Engineer: The target is a bacterial 4-carboxymuconolactone decarboxylase: MPIEGFEAGLKVRREVLGDEYVDRAFEGVTDFDREFQEFVTATAWGQVWTRDGLSRRDRSLLNLGMLAALGKSTELATHIRAGLGNGVTPDEISEVFRQVFIYCGAPAARAARRIAKQVLRDQGVDA
The starting design is an antibody Fv: VH: EVQLQQSGPELEKPGASVKISCKASGYTFTDYYMNWVKQSNGKSLEWIGNISPYRGFKSYNQKFKGRATLTVDKSSSTAYMQLKSLTSEDSAVYYCARVYKHPQGMDYWGQGTTLTVSS VL: DIQMTQSPASLSASVGETVTITCRASKNIFDMVAWYQQKQGKSPQLLVYNANNLAEGVPSRFSGSGSGTQFSLKINSLQPEDFGSYYCQHENPIRSTFGGGTKLEIK

Predicted complex (target, then binder):
């Protein structure tokens, strides 16, 4: 059965993460992870990111906080780059990690700031 | 009432440096990024870069990186753009323009500063 | 980075006509487009942000549309004060690009 929301999810995923990133994500897919990639696209992107209860900017900022708190370095770096490309500012990213420090602890916030500093540098932002 | 008041016209020789100011009033200075835009021949618009007066983050168009320097003075609510190693191609009108920290376009612009670079 | 190809470069129209200016982005930028009007001898003024939101004080005869790579600015019932130059912009807080501009002249 086709997974409900895949086409809508693919559209939003490309808008948020960029065509090049999504193309690479699907080019690397094998039988081992095809169903997972399709499911993530259909559910996360097609059934959550498509909702208008929070804007895409708000969802991006929320995501940065959660990924920082969980210590998901690769995903955090990806979503910082995506956020910058979609209008999240360096100041907003810094504010998210202040919130992470207060509610999730200094080690999580410090690690997140280190990742963001490198992403900002790679994107041409002078701190 | 929001105002961005830029410094007056500049006349410089090739190889010199210039520093253009943009004094902001009528709003909370640290809530807005200050952007700088070059207009050549009264038509072409080029983004030079921006600076956050809140945390000091700066981003530059690669074309201007290394030659342009953006700074702010929070105490006077003034932004500055310095351009060094001037050539005749730098002759243009330069604008400052603010963008809210949750971006919604460049909603207010300075009056422009004319720079003429000639030998 | 992102190129913004704006067309037409110039346009002549009569008062009361409807005109459309277009802008094409070299990559998918979703709705991150702003539009500006610049009258002769004046600074640019914001008309539209995020593709379709009118800036404060802008008459409702202006509208923006588009998503992805194709964007348009439409002016209904053209007025004498609408002549001037129009620019699209890829609005991005760390990197921005303007279109080449459209000069709108009244016949």
């Amino acid at each position: 059965m086709p997974i409900e929301g895949f086409e809508a999810g693919l559209k939003v995923r490309r808008e948020v993460l960029g065509d090049e990133y999504v193309d690479r994500a699907f080019e690397g897919v094998t039988d081992f992870d095809r169903e997972f990639q399709e499911f993530v696209t259909a559910t996360a992107w097609g059934q959550v990111w498509t909702r208008d209860g929070l804007s895409r900017r708000d969802r991006s900022l929320l995501n940065l906080g959660m990924l920082a708190a969980l210590g998901k370095s690769t995903e955090l770096a990806t979503h910082i780059r995506a956020g910058l490309g979609n209008g999240v500012t360096p100041d907003e990213i810094s504010e998210v990690f202040r919130q992470v420090f207060i509610y999730c602890g200094a080690p999580a916030a410090r690690a997140a700031r280190r990742i963001a500093k490198q992403v900002l540098r790679d994107q041409g932002v002078d701190a | 009432e929001v105002q961005l008041q830029q410094s007056g016209p500049e006349l410089e020789k090739p190889g010199a440096s210039v520093k253009i100011s943009c004094k902001a009033s009528g709003y909370t200075f640290t809530d807005y990024y200050m952007n700088w835009v070059k207009q050549s021949n009264g038509k072409s618009l080029e983004w030079i870069g921006n600076i956050s007066p809140y945390r000091g983050f700066k981003s530059y168009n690669q074309k201007f990186k290394g030659r342009a320097t953006l700074t702010v003075d929070k105490s006077s609510s003034t932004a500055y753009m310095q351009l060094k190693s001037l050539t005749s191609e730098d002759s243009a009108v330069y604008y400052c323009a603010r963008v809210y920290k949750h971006p919604q376009g460049m909603d207010y612009w300075g009056q422009g500063t004319t720079l003429t670079v000639s030998s | 980075d992102i190129q913004m190809t704006q067309s037409p470069a110039s346009l002549s129209a009569s008062v009361g006509e409807t005109v459309t200016i277009t802008c094409r982005a070299s990559k998918n930028i979703f709705d991150m487009v702003a539009w500006y009007q610049q009258k002769q001898g004046k600074s640019p003024q914001l008309l539209v942000y995020n593709a379709n939101n009118l800036a404060e004080g802008v008459p409702s005869r202006f509208s923006g549309s588009g998503s992805g790579t194709q964007f348009s600015l439409k002016i209904n019932s053209l007025q004498p004060e609408d002549f001037g130059s129009y620019y699209c912009q890829h609005e991005n807080p760390i990197r921005s690009t303007f279109g080449g501009g459209t000069k709108l002249e009244i016949k």
How does it sit?

Analyst: The structures are predictions, and every change in binding is a computer's estimate, not a measurement. Binder residues carry HC or LC, for heavy or light chain, numbered sequentially along each; unlabelled residues are the target's. The HC loops cover Thr89 to Glu95 and the target's tail, with HC Tyr33 and HC Ser52 hydrogen bonding to Asp91. The LC loops reach Glu15, Arg56 and Leu84 to Pro90. Each candidate is built on the template, the best design so far, which only an improvement replaces.

Engineer: If I introduce HC Ser52 to Arg and HC Tyr54 to Asn, does binding go down?

Analyst: Yes, it is predicted to drop. HC Arg52 turns a hydrogen bond with Asp91 into a salt bridge, but HC Asn54 gives up the tyrosine's packing on Asp91 and bond to Glu95. The charge pairing apparently cannot cover the losses.

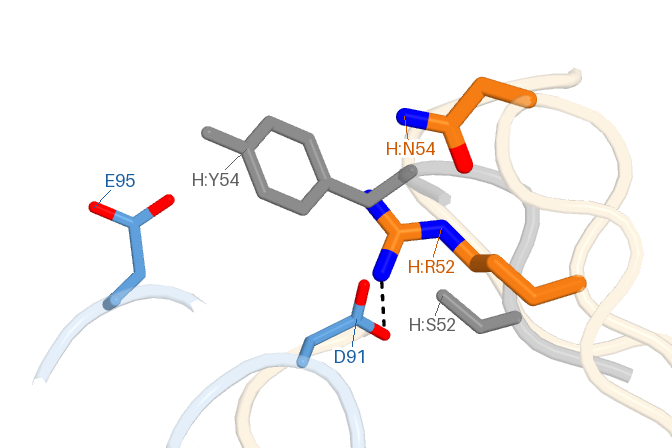
HC Ser52 to Arg and HC Tyr54 to Asn, with old side chains gray, new ones orange, and target Asp91 and Glu95 blue. Each close-up shows one of several predicted models, with close polar atoms joined by dashes; the text goes by what most predictions agree on, which may be fewer bonds.

Engineer: Is the variant with HC Lys101 to Ile, LC Asn28 to Phe and LC Phe30 to Asn a stronger binder?

Analyst: Yes, predicted stronger, and it becomes the template. HC Ile101 makes a backbone hydrogen bond to Thr89, which the lysine only grazed. LC Phe28 takes over packing on Glu15 from LC Phe30, whose replacement sits loosely by Arg56. No single substitution can take the credit.

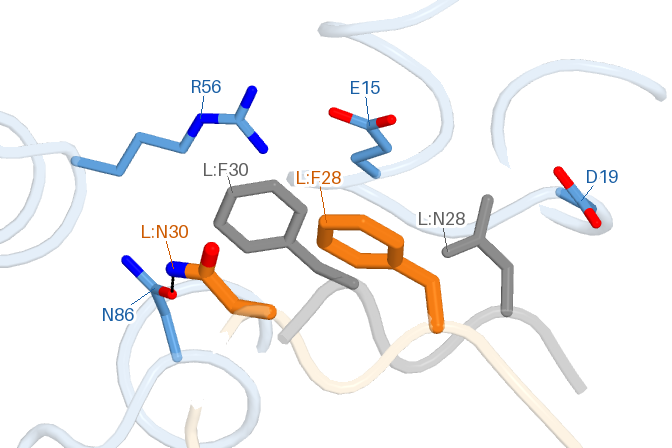
LC Asn28 to Phe and LC Phe30 to Asn, with Glu15, Asp19, Arg56 and Asn86.

Engineer: Do HC Gly56 to Phe, HC Ile101 to Val and LC Pro93 to Gln together beat the template?

Analyst: No, the prediction is far weaker. HC Val101 loses the Thr89 backbone bond, LC Gln93 loses the proline's packing on Gly87, and HC Phe56 adds bulk without gaining contact. HC Tyr33 also slips, suggesting a wider disturbance.

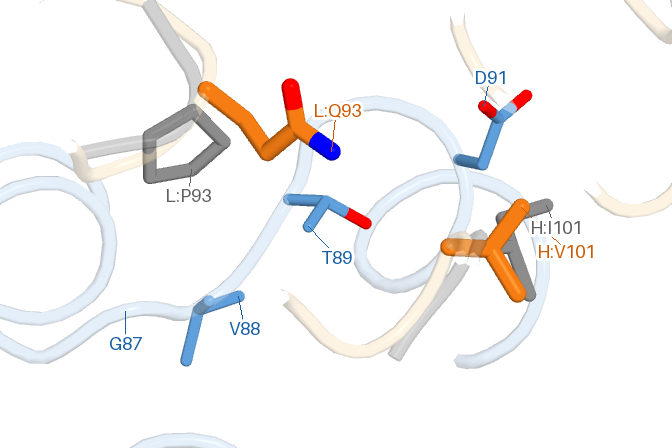
LC Pro93 to Gln and HC Ile101 to Val, with Gly87, Thr89 and Asp91.

Engineer: Which direction does binding move with HC Phe57 to Gln and LC Pro93 to Thr?

Analyst: Downward, in the model. HC Gln57 hydrogen bonds to Asp91 and keeps Pro90 and Val125, but loses Ala127. LC Thr93 trades Gly87 for Pro90. A ring may suit the greasy patch around Val125 better than an amide.

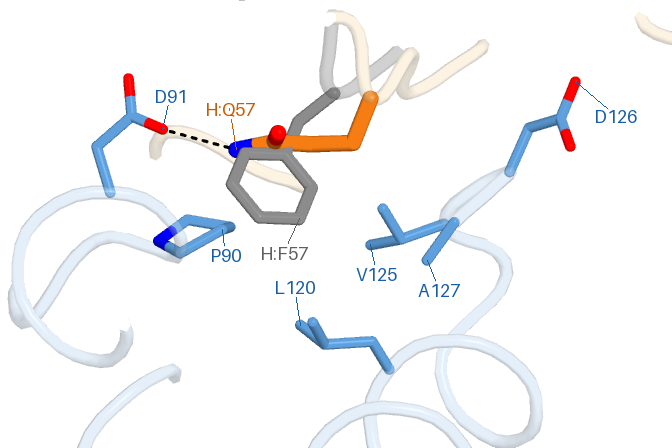
HC Phe57 to Gln, with Pro90, Asp91, Val125 and Ala127.

Engineer: How do HC Tyr54 to Trp and HC Pro103 to Ala affect recognition?

Analyst: Predicted recognition looks essentially the same, so the template stays. HC Trp54 lies against Glu95, where the tyrosine was now only marginal, while HC Ala103 lets go of Thr89. The two may cancel.

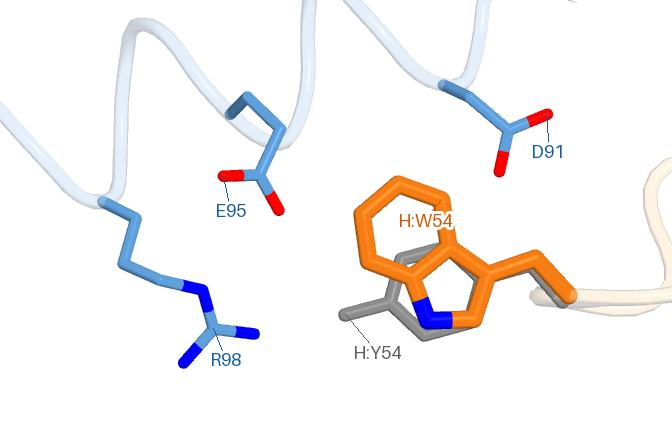
HC Tyr54 to Trp, with Asp91, Glu95 and Arg98.

Engineer: If I introduce HC Arg55 to Tyr, does binding go down?

Analyst: No, predicted binding goes up, and this is the new template. The arginine had salt bridges with Asp91 and Glu95, but its positive charge sat near Arg98. Tyrosine keeps the packing on Asp91 and Ser94 and hydrogen bonds to both Glu95 and Arg98. A neutral group that can donate and accept seems to suit this mixed-charge patch.

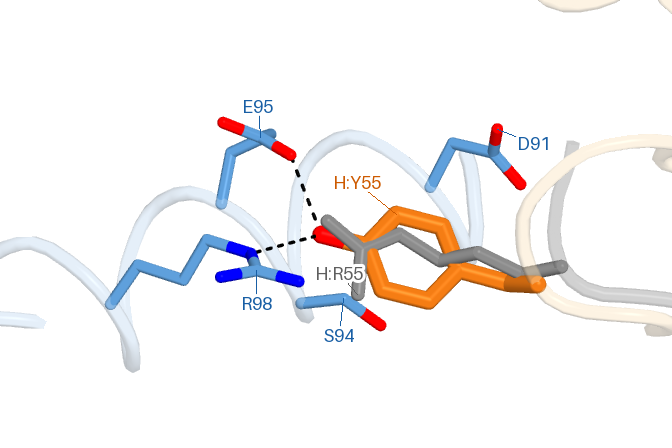
HC Arg55 to Tyr, with Asp91, Ser94, Glu95 and Arg98.

Engineer: Is the variant with HC Lys58 to Asn and LC Pro93 to Val a stronger binder?

Analyst: No, it is expected to be weaker. HC Asn58 keeps the backbone bond with Asp126 but lacks the long lysine's packing there. LC Val93 holds Thr89 and loses Gly87. Either loss could matter.

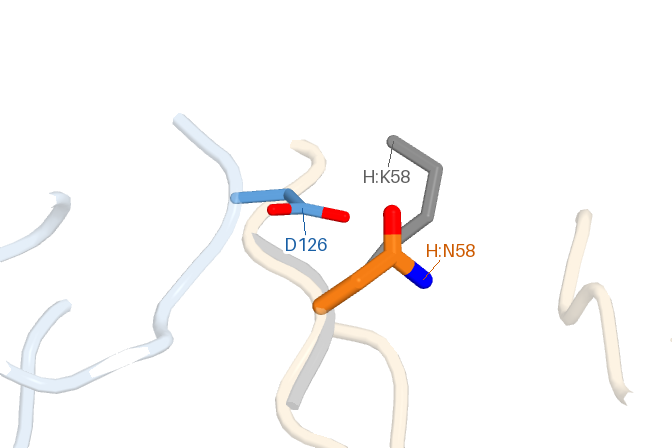
HC Lys58 to Asn, with Asp126.

Engineer: Do HC Tyr55 to Gly and LC Pro93 to Ser improve on the template?

Analyst: No, computed binding is weaker. HC Gly55 offers a backbone bond to Asp91 but nothing to reach Glu95 or Arg98. LC Ser93 bonds to the Val88 backbone and leaves Gly87. The new bonds seem a poor exchange for two rings.

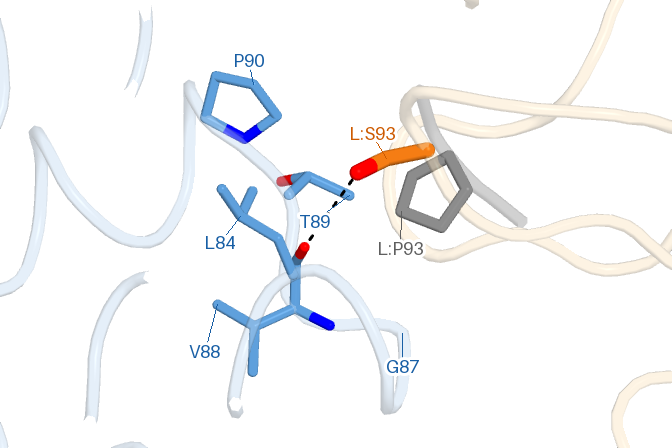
LC Pro93 to Ser, with Gly87, Val88 and Thr89.

Engineer: Which way does binding move with HC His102 to Tyr?

Analyst: The prediction moves downward. The histidine packs on Glu92 and hydrogen bonds to it; tyrosine rests against Arg57 instead. The larger ring probably cannot place its donor where Glu92 needs it.

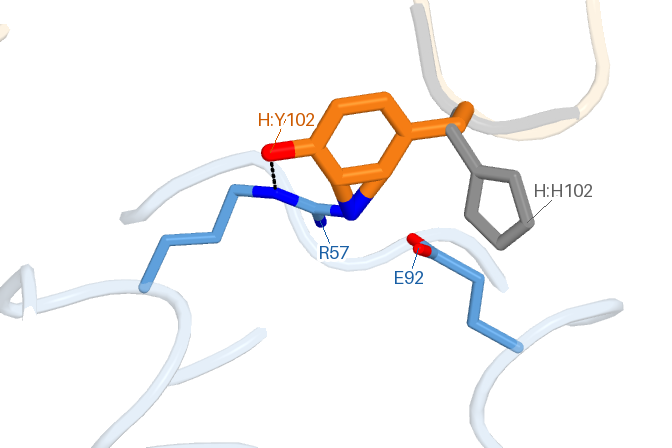
HC His102 to Tyr, with Arg57 and Glu92.

Engineer: What do HC Tyr33 to Ile and LC Phe28 to Asn do to recognition?

Analyst: It suffers, as modelled. HC Ile33 still touches Thr89 but, with no hydroxyl, loses the bonds to Asp91's side chain and backbone. LC Asn28 hardly meets Glu15, though LC Asn30 moves in. Losing the Asp91 bonds is a plausible cause.

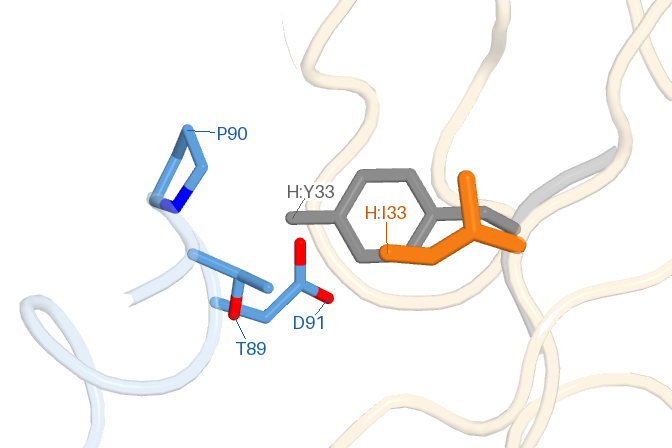
HC Tyr33 to Ile, with Thr89, Pro90 and Asp91.

Engineer: If I introduce LC Phe28 to Leu and LC Arg95 to Pro, does binding go down?

Analyst: Yes, it is predicted to drop sharply. In the template, LC Phe28 packs on Glu15 and LC Arg95 can bond to the Gln123 backbone. The variant has no reliable placement, so contacts cannot explain it. Proline may distort the third LC loop.

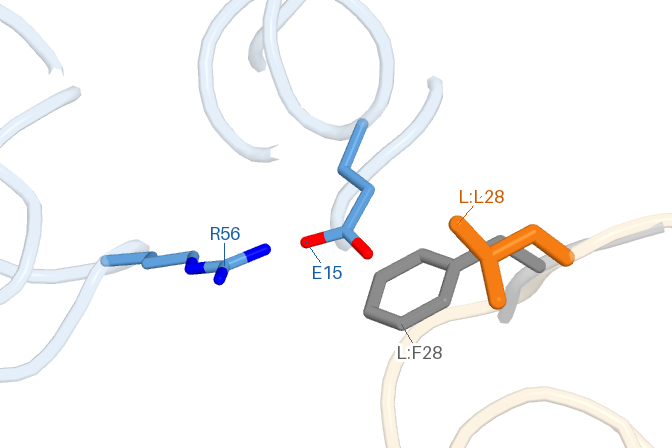
LC Phe28 to Leu, laid onto the earlier design's pose, with Glu15 and Arg56.

Engineer: Is the variant with HC Gly56 to Pro and HC Ser59 to Gly a stronger binder?

Analyst: No, it is predicted to be much weaker. Both positions only skim the target's tail, before and after, yet HC Ile101 loses its Thr89 bond. I suspect a change in loop shape, since proline restricts a backbone that glycine leaves free.

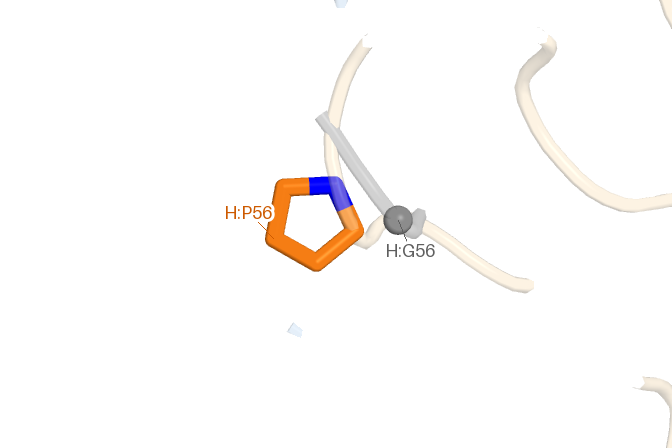
HC Gly56 to Pro, with no target residue near enough to draw.

Engineer: Do HC Tyr55 to Val, LC Phe28 to Met and LC Asn92 to Ser beat the template?

Analyst: No, expected binding is far weaker. HC Val55 only brushes Asp91 and loses the Glu95 and Arg98 bonds. LC Met28 still packs on Glu15, and LC Ser92 is as marginal as the asparagine, so the missing tyrosine is the likeliest cause.

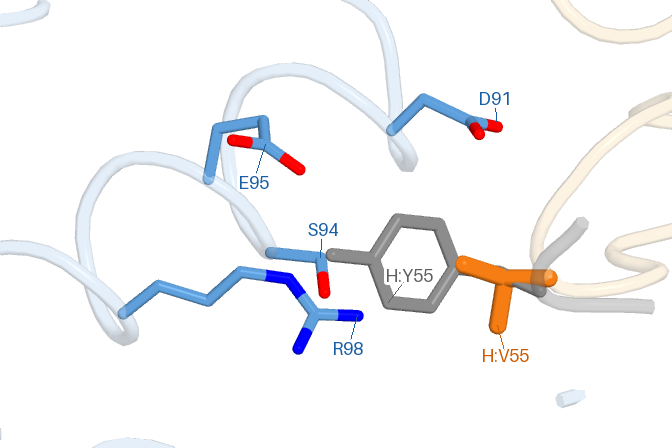
HC Tyr55 to Val, with Asp91, Ser94, Glu95 and Arg98.

Engineer: Which direction does binding move with HC Tyr55 to Phe?

Analyst: Downward, by prediction. The ring still packs on Asp91 and Ser94, and now on Arg98, but both hydrogen bonds vanish. Only the hydroxyl differs, which argues that the tyrosine supplies more than bulk.

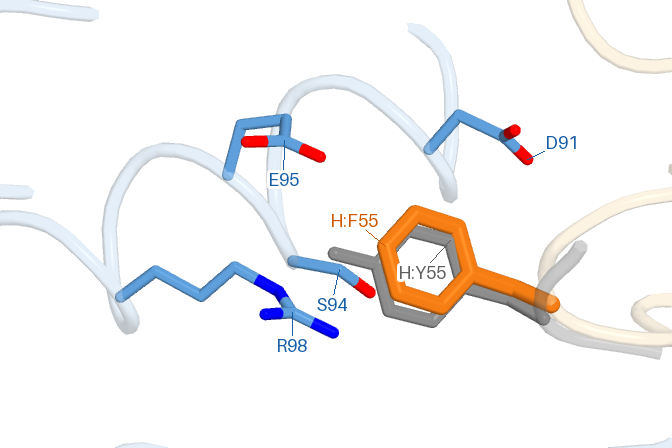
HC Tyr55 to Phe, with Asp91, Ser94, Glu95 and Arg98.

Engineer: How do HC Tyr55 to Arg, HC Ile101 to Pro and LC Phe28 to Asn affect recognition?

Analyst: Modelled recognition suffers badly. HC Arg55 puts positive charge back beside Arg98. HC Pro101, which has no backbone NH, loses Thr89 and Asp91, and LC Asn28 leaves Glu15. All three may contribute.

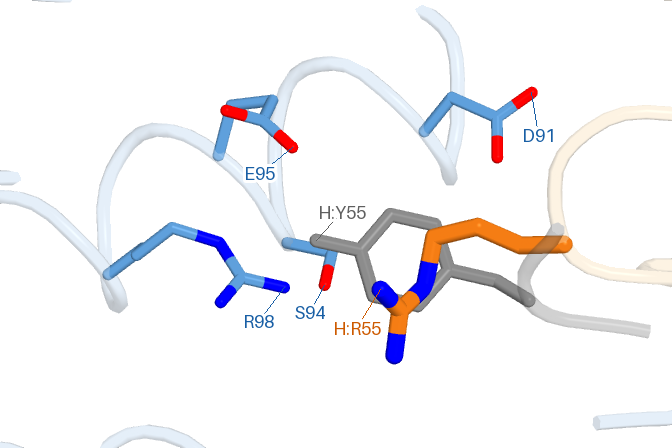
HC Tyr55 to Arg, with Asp91, Ser94, Glu95 and Arg98.

Engineer: If I introduce HC Gly56 to Val and HC Ser59 to Asn, does binding go down?

Analyst: Yes, predicted binding falls steeply. The original residues scarcely meet the tail, and the variant has no trustworthy pose to inspect. Every candidate replacing HC Gly56 has fared badly, hinting that the loop needs glycine, though each carried other substitutions.

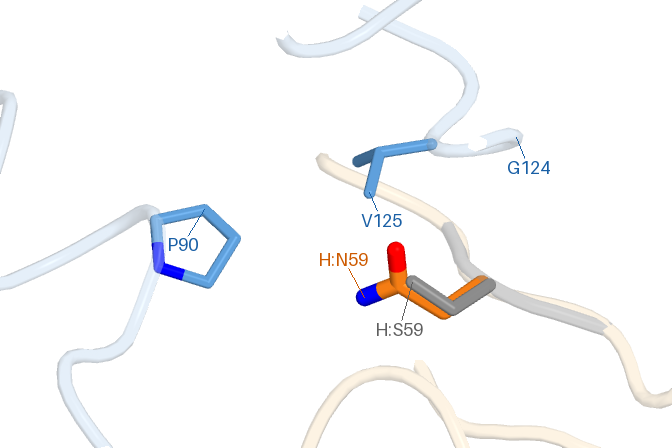
HC Ser59 to Asn, laid onto the earlier design's pose, with Pro90, Gly124 and Val125.

Engineer: Is the variant with HC Tyr54 to Arg and LC Asn92 to His a stronger binder?

Analyst: Yes, predicted stronger, so it becomes the template. LC His92 packs on Leu84, which the asparagine only grazed, while LC Pro93 also reaches Leu84 and LC Asn30 bonds to Arg56 and the Gly85 backbone. HC Arg54, like the tyrosine, makes little contact. The snugger LC fit may explain the gain, though neither substitution appears alone.

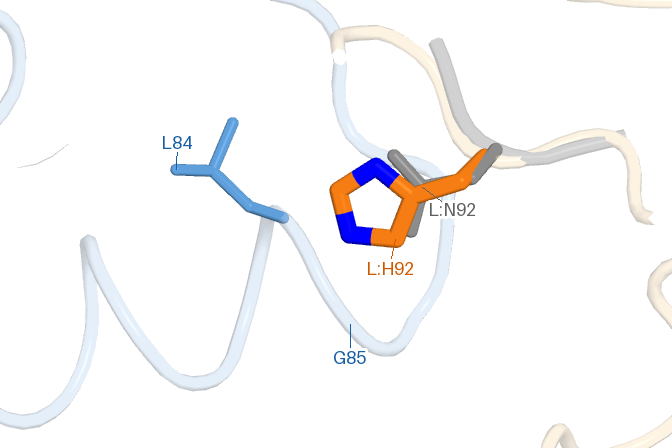
LC Asn92 to His, with Leu84 and Gly85.

Engineer: Which design is best overall, and what does this target want?

Analyst: That candidate, predicted to bind far better than the start, with a confidently modelled interface: VH: EVQLQQSGPELEKPGASVKISCKASGYTFTDYYMNWVKQSNGKSLEWIGNISPRYGFKSYNQKFKGRATLTVDKSSSTAYMQLKSLTSEDSAVYYCARVYIHPQGMDYWGQGTTLTVSS VL: DIQMTQSPASLSASVGETVTITCRASKFINDMVAWYQQKQGKSPQLLVYNANNLAEGVPSRFSGSGSGTQFSLKINSLQPEDFGSYYCQHEHPIRSTFGGGTKLEIK

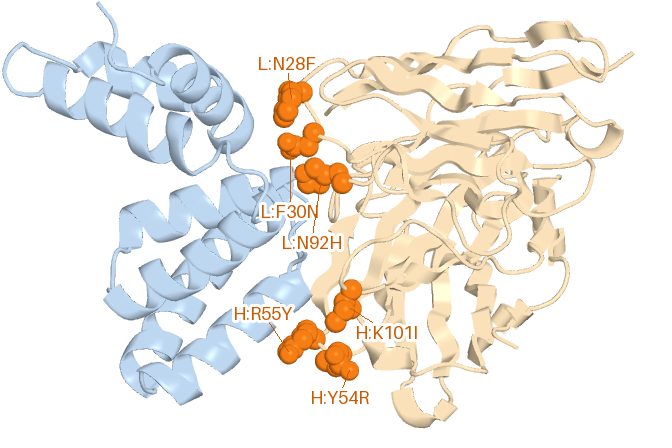
The final complex, target pale blue and binder pale orange, with side chains that differ from the start as orange spheres.

Analyst: It carries HC Arg54, Tyr55 and Ile101, and LC Phe28, Asn30 and His92. The predictions favor hydrogen bonding around the acidic stretch: HC Tyr33 and HC Ser52 at Asp91, HC His102 at Glu92, and HC Tyr55 linking Glu95 and Arg98. Single substitutions support HC Tyr55 and HC His102 most directly.

Elsewhere, with less certainty, they favor close packing: HC Phe57 on Pro90 and the tail, HC Lys58 along Asp126, HC Ile101 by Thr89 and Asp91, LC Phe28 on Glu15, LC Pro93 on Gly87, and LC His92 and LC Ile94 on Leu84. They disfavor positive charge or a missing hydroxyl at HC 55, replacing HC Gly56 or LC Pro93, and new prolines in these loops.